# Seminar: Building a Minibinder Against a RES-Family NAD+ Phosphorylase

The target was a bacterial RES family NAD+ phosphorylase, an enzyme that breaks down NAD+. The sequence used may be one domain of the full protein.

Target sequence: MASIAKALQFVSLRCPSSLPRLMVQVWRLVKEKYAESAFSGDGARQAGGRFNSPGQPVVYTSESLALAELEILVHLPTSHLLDTYAAFRASLPETSVESLDREALPDDWRANPVPRGVQAVGDEWLQSGRSLALRVPSAVVPAEANVLVNPEHSDIEAVEVDGPFNPEADDRLL

The binder was an 82-residue minibinder, and its first version served as the opening baseline.

Starting design: MSKELYEKILRIAEEADRLFIDYIENGNEESLKKLLEFFDENSDLFLIDSSNLGEEVREALKDMKEDYRIIIEHERKRKRRR

A model of the two together, with the target as the first chain:
Amino acid sequence: MASIAKALQFVSLRCPSSLPRLMVQVWRLVKEKYAESAFSGDGARQAGGRFNSPGQPVVYTSESLALAELEILVHLPTSHLLDTYAAFRASLPETSVESLDREALPDDWRANPVPRGVQAVGDEWLQSGRSLALRVPSAVVPAEANVLVNPEHSDIEAVEVDGPFNPEADDRLL
Amino acid sequence: MSKELYEKILRIAEEADRLFIDYIENGNEESLKKLLEFFDENSDLFLIDSSNLGEEVREALKDMKEDYRIIIEHERKRKRRR
């Protein structure tokens, strides 16, 4: 029980006030031909996603590359699909990431087709403009999180993007 | 190649990509259905001799053919599981 608190204590003691602020790393896979617009949010603006209805751009990322791969493969399970994708890593300040209260989600938040009540949660967050990013649970692996990034947020310049990287998924995965 | 045909092929490829990505990322079954119909409606594009086309159009046709192959195999597997 004390190990998490002890780890946080050690970070505080080892990181003098002049050190860089804490950063969160997130991952996004896009079709390689759309790499130049990977963080535009245009796909979600047009089609919507689990946490947004169509109309406003939002970028979906995952807290790990493995989760980003699973989010794609769950609907079309073939490792050859990832051969046409490029991976990007984004860094953003930890303080810019709001966490969604799981209790704010309706019980059927993992359902397909996506419930409107779940989309409404993200729509409210986007319209409020209160944070650069929103950590939400993954419908694929609910113990893990995806991170929505509002590309129209005033703090968007704090996002640092690296890539493209080759996903390098092992052929045995599917 | 006429500018109109060139632009038509690229527009068709973009729409197919949008539907494909919406299915892959959102699991939208309506997008899968529309994508299959879209490929059927535009199957004549897979017969075009692309050797005289610009590189952008050749790549778009190649990508659509590969996406089509992946989606058809996926549908075959899904029907057998049911």

The site on the target mixed two characters. One side was positively charged and polar: K31 on a strand, with K33 and Y34 in the loop after it. The other was greasier: I72 and H75 on a helix, L76 in a loop, and H80 and L81 on the next helix. Q46, A47 and G48 lay at another edge.

The binder met this surface with helix 1 and helix 3. On helix 1, D17 formed salt bridges with target K31 and K33, while F20, I21 and I24 supplied greasy contacts. Y23 and N26 used their side chains to hydrogen-bond to the target's backbone, at H75 and G48. On helix 3, D63 and D67 paired with the lysines, and I70 and H74 packed against L76.

Every structure and every outcome here was computed, not measured, so each statement about binding is a model's prediction.

## 1. R18L/I24M/I70L

The first candidate carried three substitutions, R18L, I24M and I70L, all at the interface. It ranked worse than the baseline, which stayed in place. In the baseline, binder R18 hydrogen-bonded to target Q46, I24 packed on I72, L76 and L81, and I70 packed on L76. The model could not place the variant reliably, so its new contacts are unknown. One possible factor is that leucine cannot replace arginine's hydrogen bond to Q46, but the three changes cannot be separated.

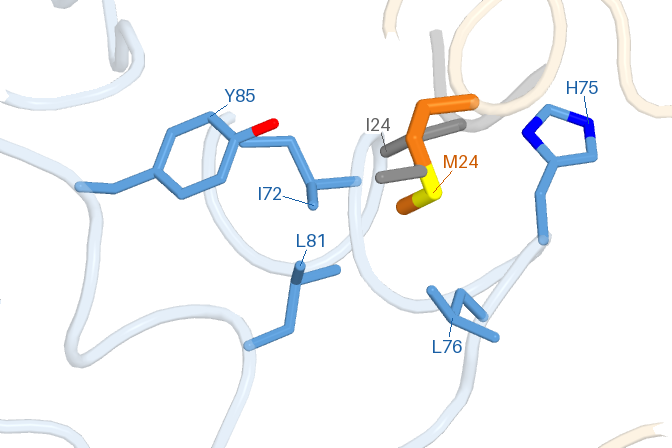
Close-up of I24M laid onto the earlier design's pose, with the old side chain in gray, the new one in orange and target residues I72, H75, L76, L81 and Y85 in blue. The close-ups each come from a single predicted structure, whose polar contacts are dashed; the text goes by what most predictions agree on, which may be fewer bonds.

## 2. D17I/I70W

Next came D17I on helix 1 with I70W on helix 3. By the model, this candidate was less likely to bind, and the baseline was kept. D17 had bridged to target K31 and K33 and hydrogen-bonded to Y34; I70 had sat against L76. No dependable pose emerged for the pair. Isoleucine has no charge to offer two lysines, which probably counted against it, though the much bulkier tryptophan may have contributed too.

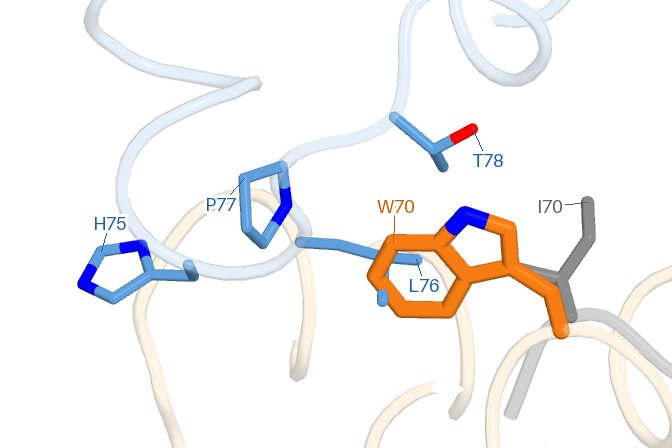
Close-up of I70W laid onto the earlier design's pose, with target residues H75, L76, P77 and T78.

## 3. D17L/I21L/N26T

Three helix 1 substitutions followed: D17L, I21L and N26T. The combination was predicted to impair binding, so nothing was carried forward. Besides D17's lysine contacts, the baseline had I21 packed on target K31 and Y34, and N26 hydrogen-bonded to the backbone of G48. The variant's own contacts could not be modelled with certainty. Again an uncharged side chain stood in for the aspartate facing the lysines, a likely but unproven cause.

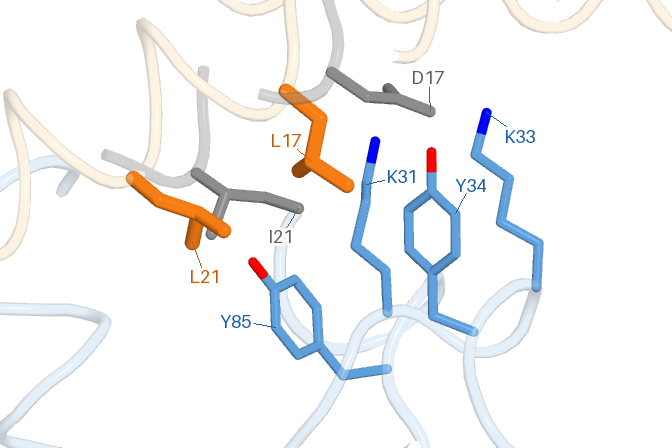
Close-up of D17L and I21L laid onto the earlier design's pose, with target residues K31, K33, Y34 and Y85.

## 4. G27I/D63E

This candidate paired G27I, in the loop after helix 1, with D63E on helix 3. It ranked worse, and the baseline was unchanged. G27 had made only slight contact with target H75, while D63 held a salt bridge to K33. Glutamate keeps the negative charge but is longer, so loss of charge cannot be the explanation. With no trustworthy pose, the contacts did not settle which substitution hurt.

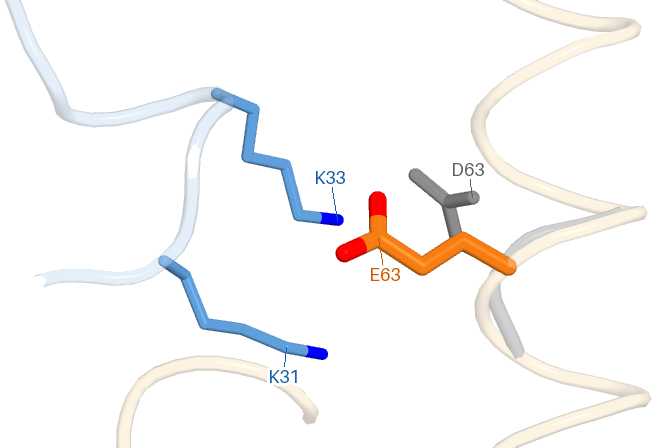
Close-up of D63E laid onto the earlier design's pose, with target residues K31 and K33.

## 5. I24W/D63Q/H74Y

Here I24W on helix 1 joined D63Q and H74Y on helix 3. The model predicted that this candidate would bind worse than the baseline, which remained. I24 had packed among target I72, L76 and L81, D63 had bridged to K33, and H74 had rested on L76. The variant's placement was too uncertain to read. Glutamine is polar but neutral, so it could not have kept the salt bridge; the other two changes may matter as well.

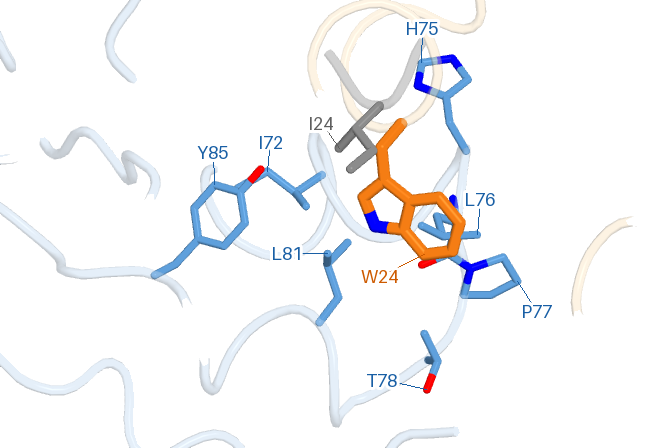
Close-up of I24W laid onto the earlier design's pose, with target residues I72, H75, L76, P77, T78, L81 and Y85.

## 6. D17R/F38M/D63E

The substitutions were D17R, F38M on helix 2, and D63E. Together they ranked below the baseline and were dropped. F38 had no steady contact with the target, whereas D17 and D63 both faced its lysines. No firm pose was available, but an arginine at position 17 would put positive charge near target K31 and K33, where repulsion is plausible.

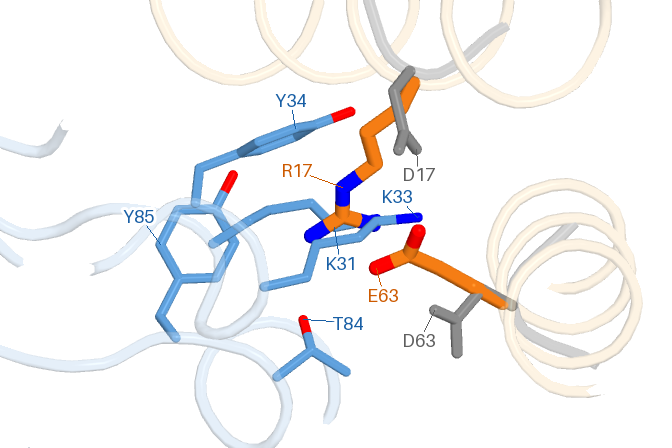
Close-up of D17R and D63E laid onto the earlier design's pose, with target residues K31, K33, Y34, T84 and Y85.

## 7. D17R/F46E/E75S

D17R appeared again, now with F46E on helix 2 and E75S on helix 3. This candidate, too, was less likely to bind, by the model, and the baseline held. Neither F46 nor E75 had touched the target steadily, so D17 was the only one of the three with known contacts to lose. The same charge clash with K31 and K33 is the simplest reading, although the pose was unreliable and the companions were not tested alone.

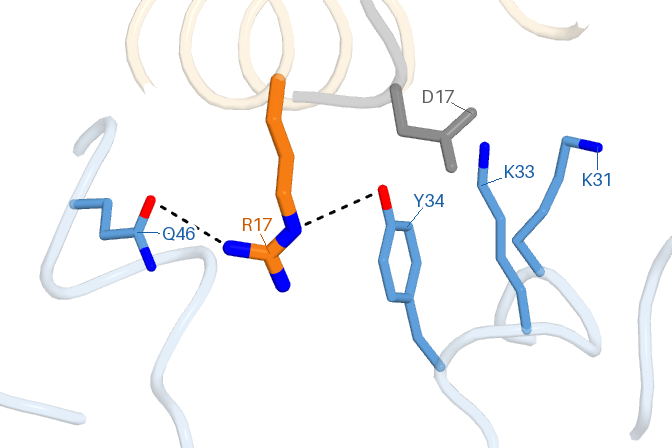
Close-up of D17R, with target residues K31, K33, Y34 and Q46.

## 8. R18F/R69K

Two substitutions were made: R18F on helix 1 and R69K on helix 3. The pair ranked better and became the new baseline. Where R18 had hydrogen-bonded to target Q46, F18 packed on Q46 and A47. Position 69 had no steady target contact before or after. The modelled D17 salt bridge to K31 was lost, yet the candidate still came out ahead. The broad aromatic face of phenylalanine probably suited this patch, though R69K was never separated from it.

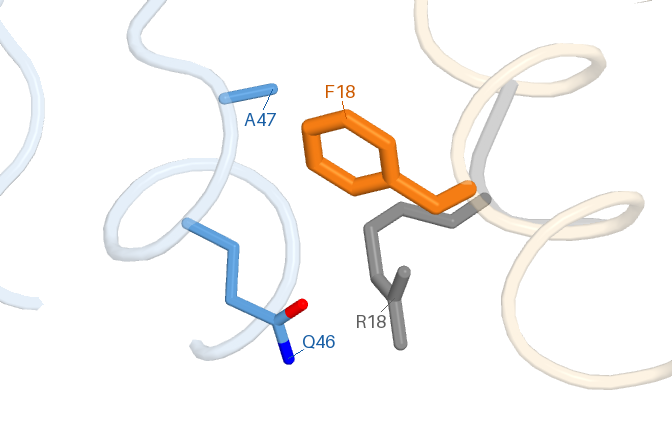
Close-up of R18F, with target residues Q46 and A47.

## 9. S50I/E66H/I70L

On the new baseline, S50I in a loop was combined with E66H and I70L on helix 3. The trio was predicted to improve binding and was carried forward. H66 now packed on target T84, which E66 had not contacted steadily. L70 reached L76, H80 and L81, where I70 had packed on L76 alone. D17 regained its bridge to K31, and D63 added one. I50 stayed clear of the target. The wider greasy contact at position 70 may have helped, but credit belongs to the set.

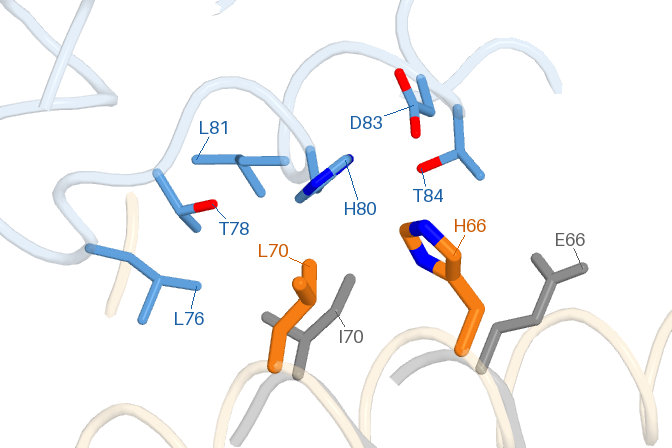
Close-up of I70L and E66H, with target residues L76, T78, H80, L81, D83 and T84.

## 10. Y23A/E25R

Both substitutions, Y23A and E25R, fell on helix 1. The candidate ranked far worse, leaving the baseline as it was. Y23 had packed on target H75 and hydrogen-bonded to its backbone, while E25 had only grazed I72 and H75. The model gave no secure pose. Alanine lacks both the ring and the hydroxyl of tyrosine, so the loss of Y23's contacts is a reasonable suspect.

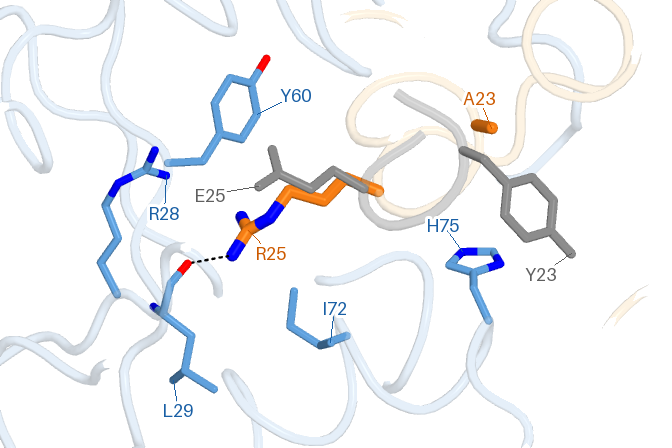
Close-up of E25R and Y23A, with target residues R28, L29, Y60, I72 and H75.

## 11. F18R/H66E/L70I

This candidate returned three positions to earlier residues: F18R, H66E and L70I. By the model it was much less likely to bind, and the baseline stood. At stake were F18's packing on target Q46 and A47, H66's on T84, and L70's on L76, H80 and L81. The pose was not dependable. Arginine offers no aromatic face to Q46 and A47, which may be part of the story; how the loss divided among the three is unknown.

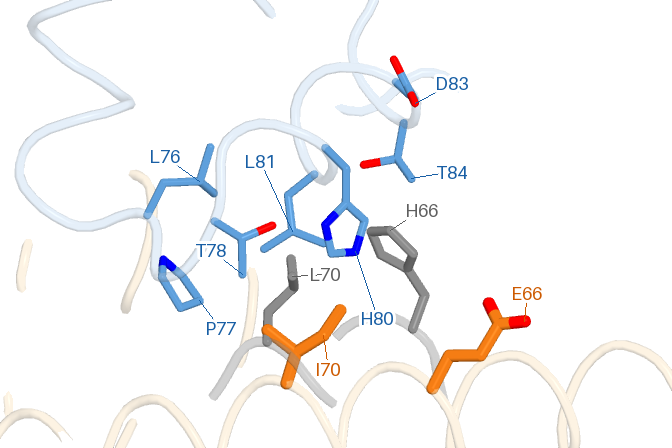
Close-up of L70I and H66E, with target residues L76, P77, T78, H80, L81, D83 and T84.

## 12. F18R/F20K

F18R returned, this time beside F20K. The model predicted far worse binding, and neither substitution was kept. F20 had packed on target K31, L76 and L81, so it lay between a charged residue and two greasy ones. A lysine there would set like charge near K31, a likely penalty, but F18R was also present and the variant could not be placed with assurance.

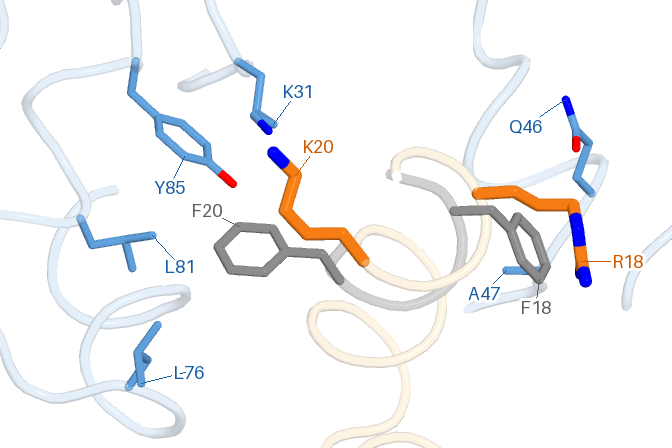
Close-up of F20K and F18R laid onto the earlier design's pose, with target residues K31, Q46, A47, L76, L81 and Y85.

## 13. F18Y/I21A/N26E

Three helix 1 substitutions came together: F18Y, I21A and N26E. They ranked far worse than the baseline, which was retained. F18 had covered target Q46 and A47, I21 had packed on K31 and Y34, and N26 had hydrogen-bonded to the backbone of G48. No clear pose replaced these contacts. Alanine is much smaller than isoleucine and probably gave up packing at position 21, while the effect of F18Y alone remains open.

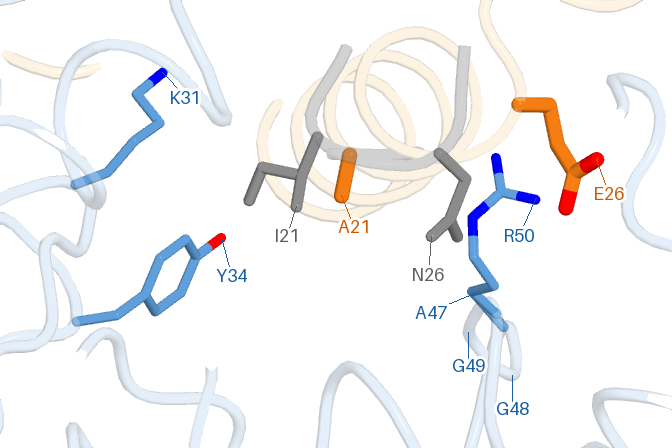
Close-up of N26E and I21A laid onto the earlier design's pose, with target residues K31, Y34, A47, G48, G49 and R50.

## 14. I24L/E25D/L70I

The substitutions here were modest in chemistry: I24L, E25D and L70I. Even so, the candidate was predicted to impair binding severely, and the baseline did not move. I24 had packed on target I72, L76 and L81, L70 on L76, H80 and L81, and E25 had made only marginal contact. Greasy stayed greasy and acidic stayed acidic, so broad chemistry does not explain the result. Side-chain shape may matter, but the uncertain pose cannot show it.

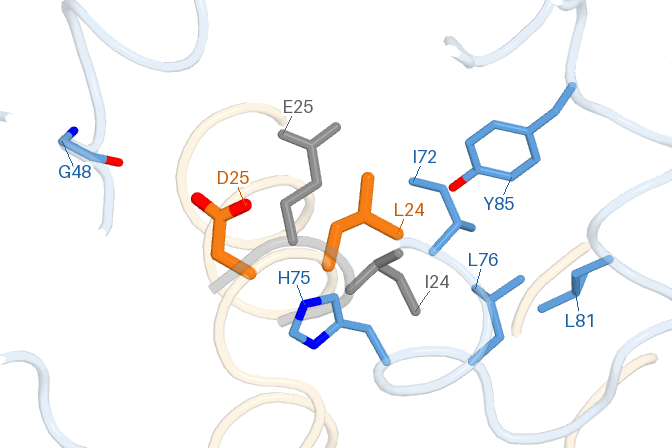
Close-up of I24L and E25D, with target residues G48, I72, H75, L76, L81 and Y85.

## 15. A13S/I24V

A13S and I24V, both on helix 1, made up this candidate. It ranked better and became the baseline. V24 kept the packing of I24 on target I72, L76 and L81, and S13 made only a faint contact with K33. Elsewhere, the binder's I71 gained packing on L76. Valine is slightly smaller and still greasy, which apparently suited this pocket, though A13S may share the credit.

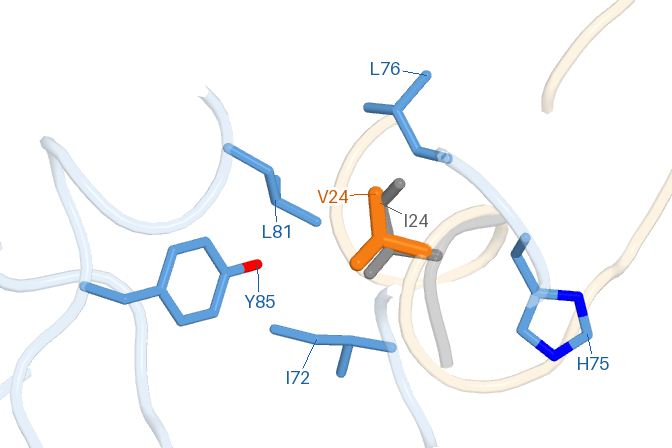
Close-up of I24V, with target residues I72, H75, L76, L81 and Y85.

## 16. E14D/F39Y/I72M

E14D on helix 1 was tried with F39Y on helix 2 and I72M on helix 3. The candidate ranked worse, so the baseline was kept. D14 did form a modelled salt bridge with target K33, and L70 gained packing on T78, but D63 lost its own bridge to K33. The new charge pair may simply have replaced an old one. Positions 39 and 72 had no steady target contact before or after.

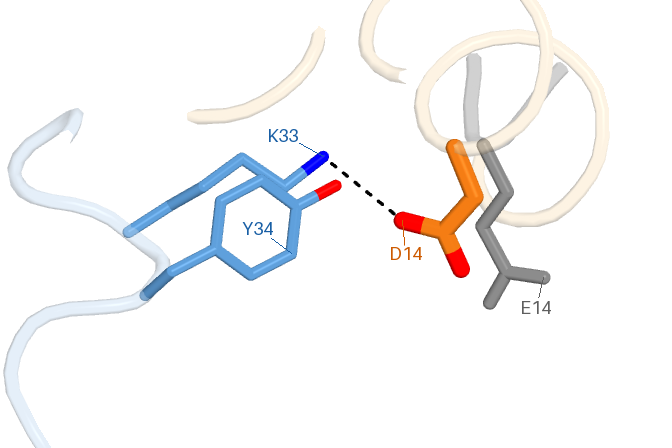
Close-up of E14D, with target residues K33 and Y34.

## 17. I12V/F39Y/N52G

This candidate combined I12V on helix 1, F39Y on helix 2 and N52G in a loop. Its predicted binding was about the same, and the baseline was not replaced. None of the three positions touched the target steadily in either version, which fits the flat result. D17's salt bridge to K31 did disappear from the model, with no clear change in rank.

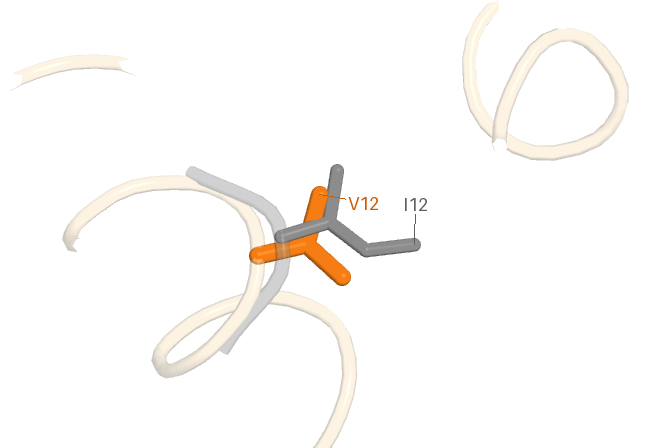
Close-up of I12V, with no target residue close enough to be drawn.

## 18. E14D/L47A

The last candidate joined E14D to L47A on helix 2. It ranked far worse, and the baseline stayed. This time D14 only brushed target Y34, while D63 lost its bridge to K31 and L70 its packing on H80. L47 had not contacted the target. Cutting leucine down to alanine may have disturbed the binder's own packing, but the contacts do not prove it.

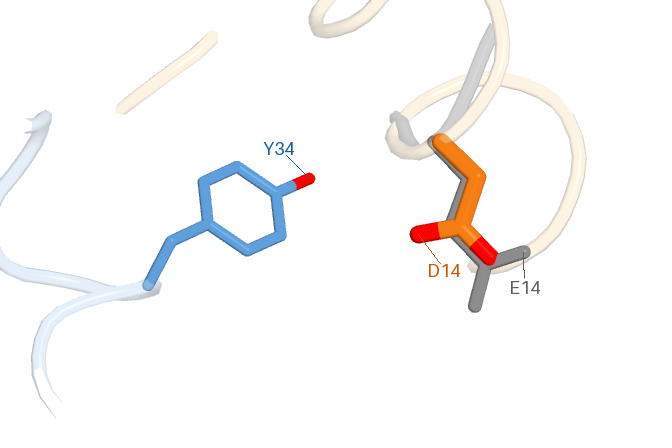
Close-up of E14D, with target residue Y34.

## The final design

The best design was therefore the candidate from trial 15. It differed from the start by A13S, R18F, I24V, S50I, E66H, R69K and I70L, and it ranked far better than the start, with a confidently modelled interface.

Final design: MSKELYEKILRISEEADFLFIDYVENGNEESLKKLLEFFDENSDLFLIDISNLGEEVREALKDMKHDYKLIIEHERKRKRRR

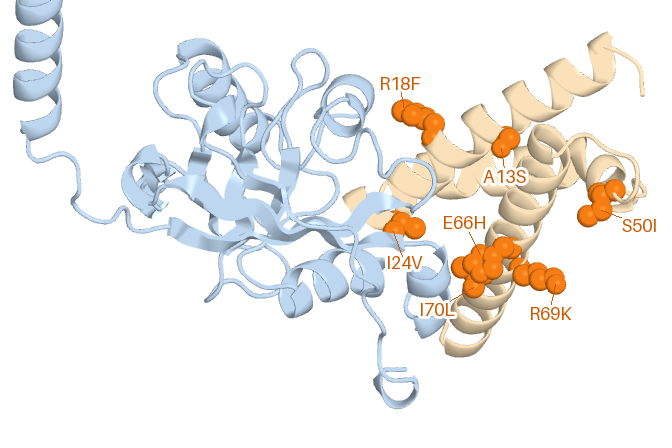
The whole final complex, with the target in pale blue, the binder in pale orange, and the side chains that differ from the start as orange spheres.

## What this target wants from a binder

The predictions favored acidic side chains facing target K31 and K33. D17 was the clearest case: isoleucine, leucine and arginine there all sat in candidates that ranked worse. D63 followed the same pattern with glutamate and glutamine, and D67 was never varied. Still, losing one modelled bridge was not always costly, and adding an acid at position 14 did not help.

Around I72, L76 and L81, the predictions favored greasy side chains of fitting shape: F20, V24 and L70. At position 24, methionine, tryptophan and leucine all appeared in losing candidates. At position 70, leucine was in one losing set and one winning set, so its value probably depended on its surroundings.

At Q46 and A47, phenylalanine at position 18 was favored, while leucine, arginine and tyrosine came only in candidates that lost. H66 added packing on T84. Y23, I21 and N26 were best left alone, since every candidate that changed them ranked worse.

What to avoid, then, is positive charge near K31 and K33, and the loss of large greasy contacts near L76. Most substitutions were tested in groups, so these lessons describe patterns, not isolated effects, and only experiments could show whether the design binds.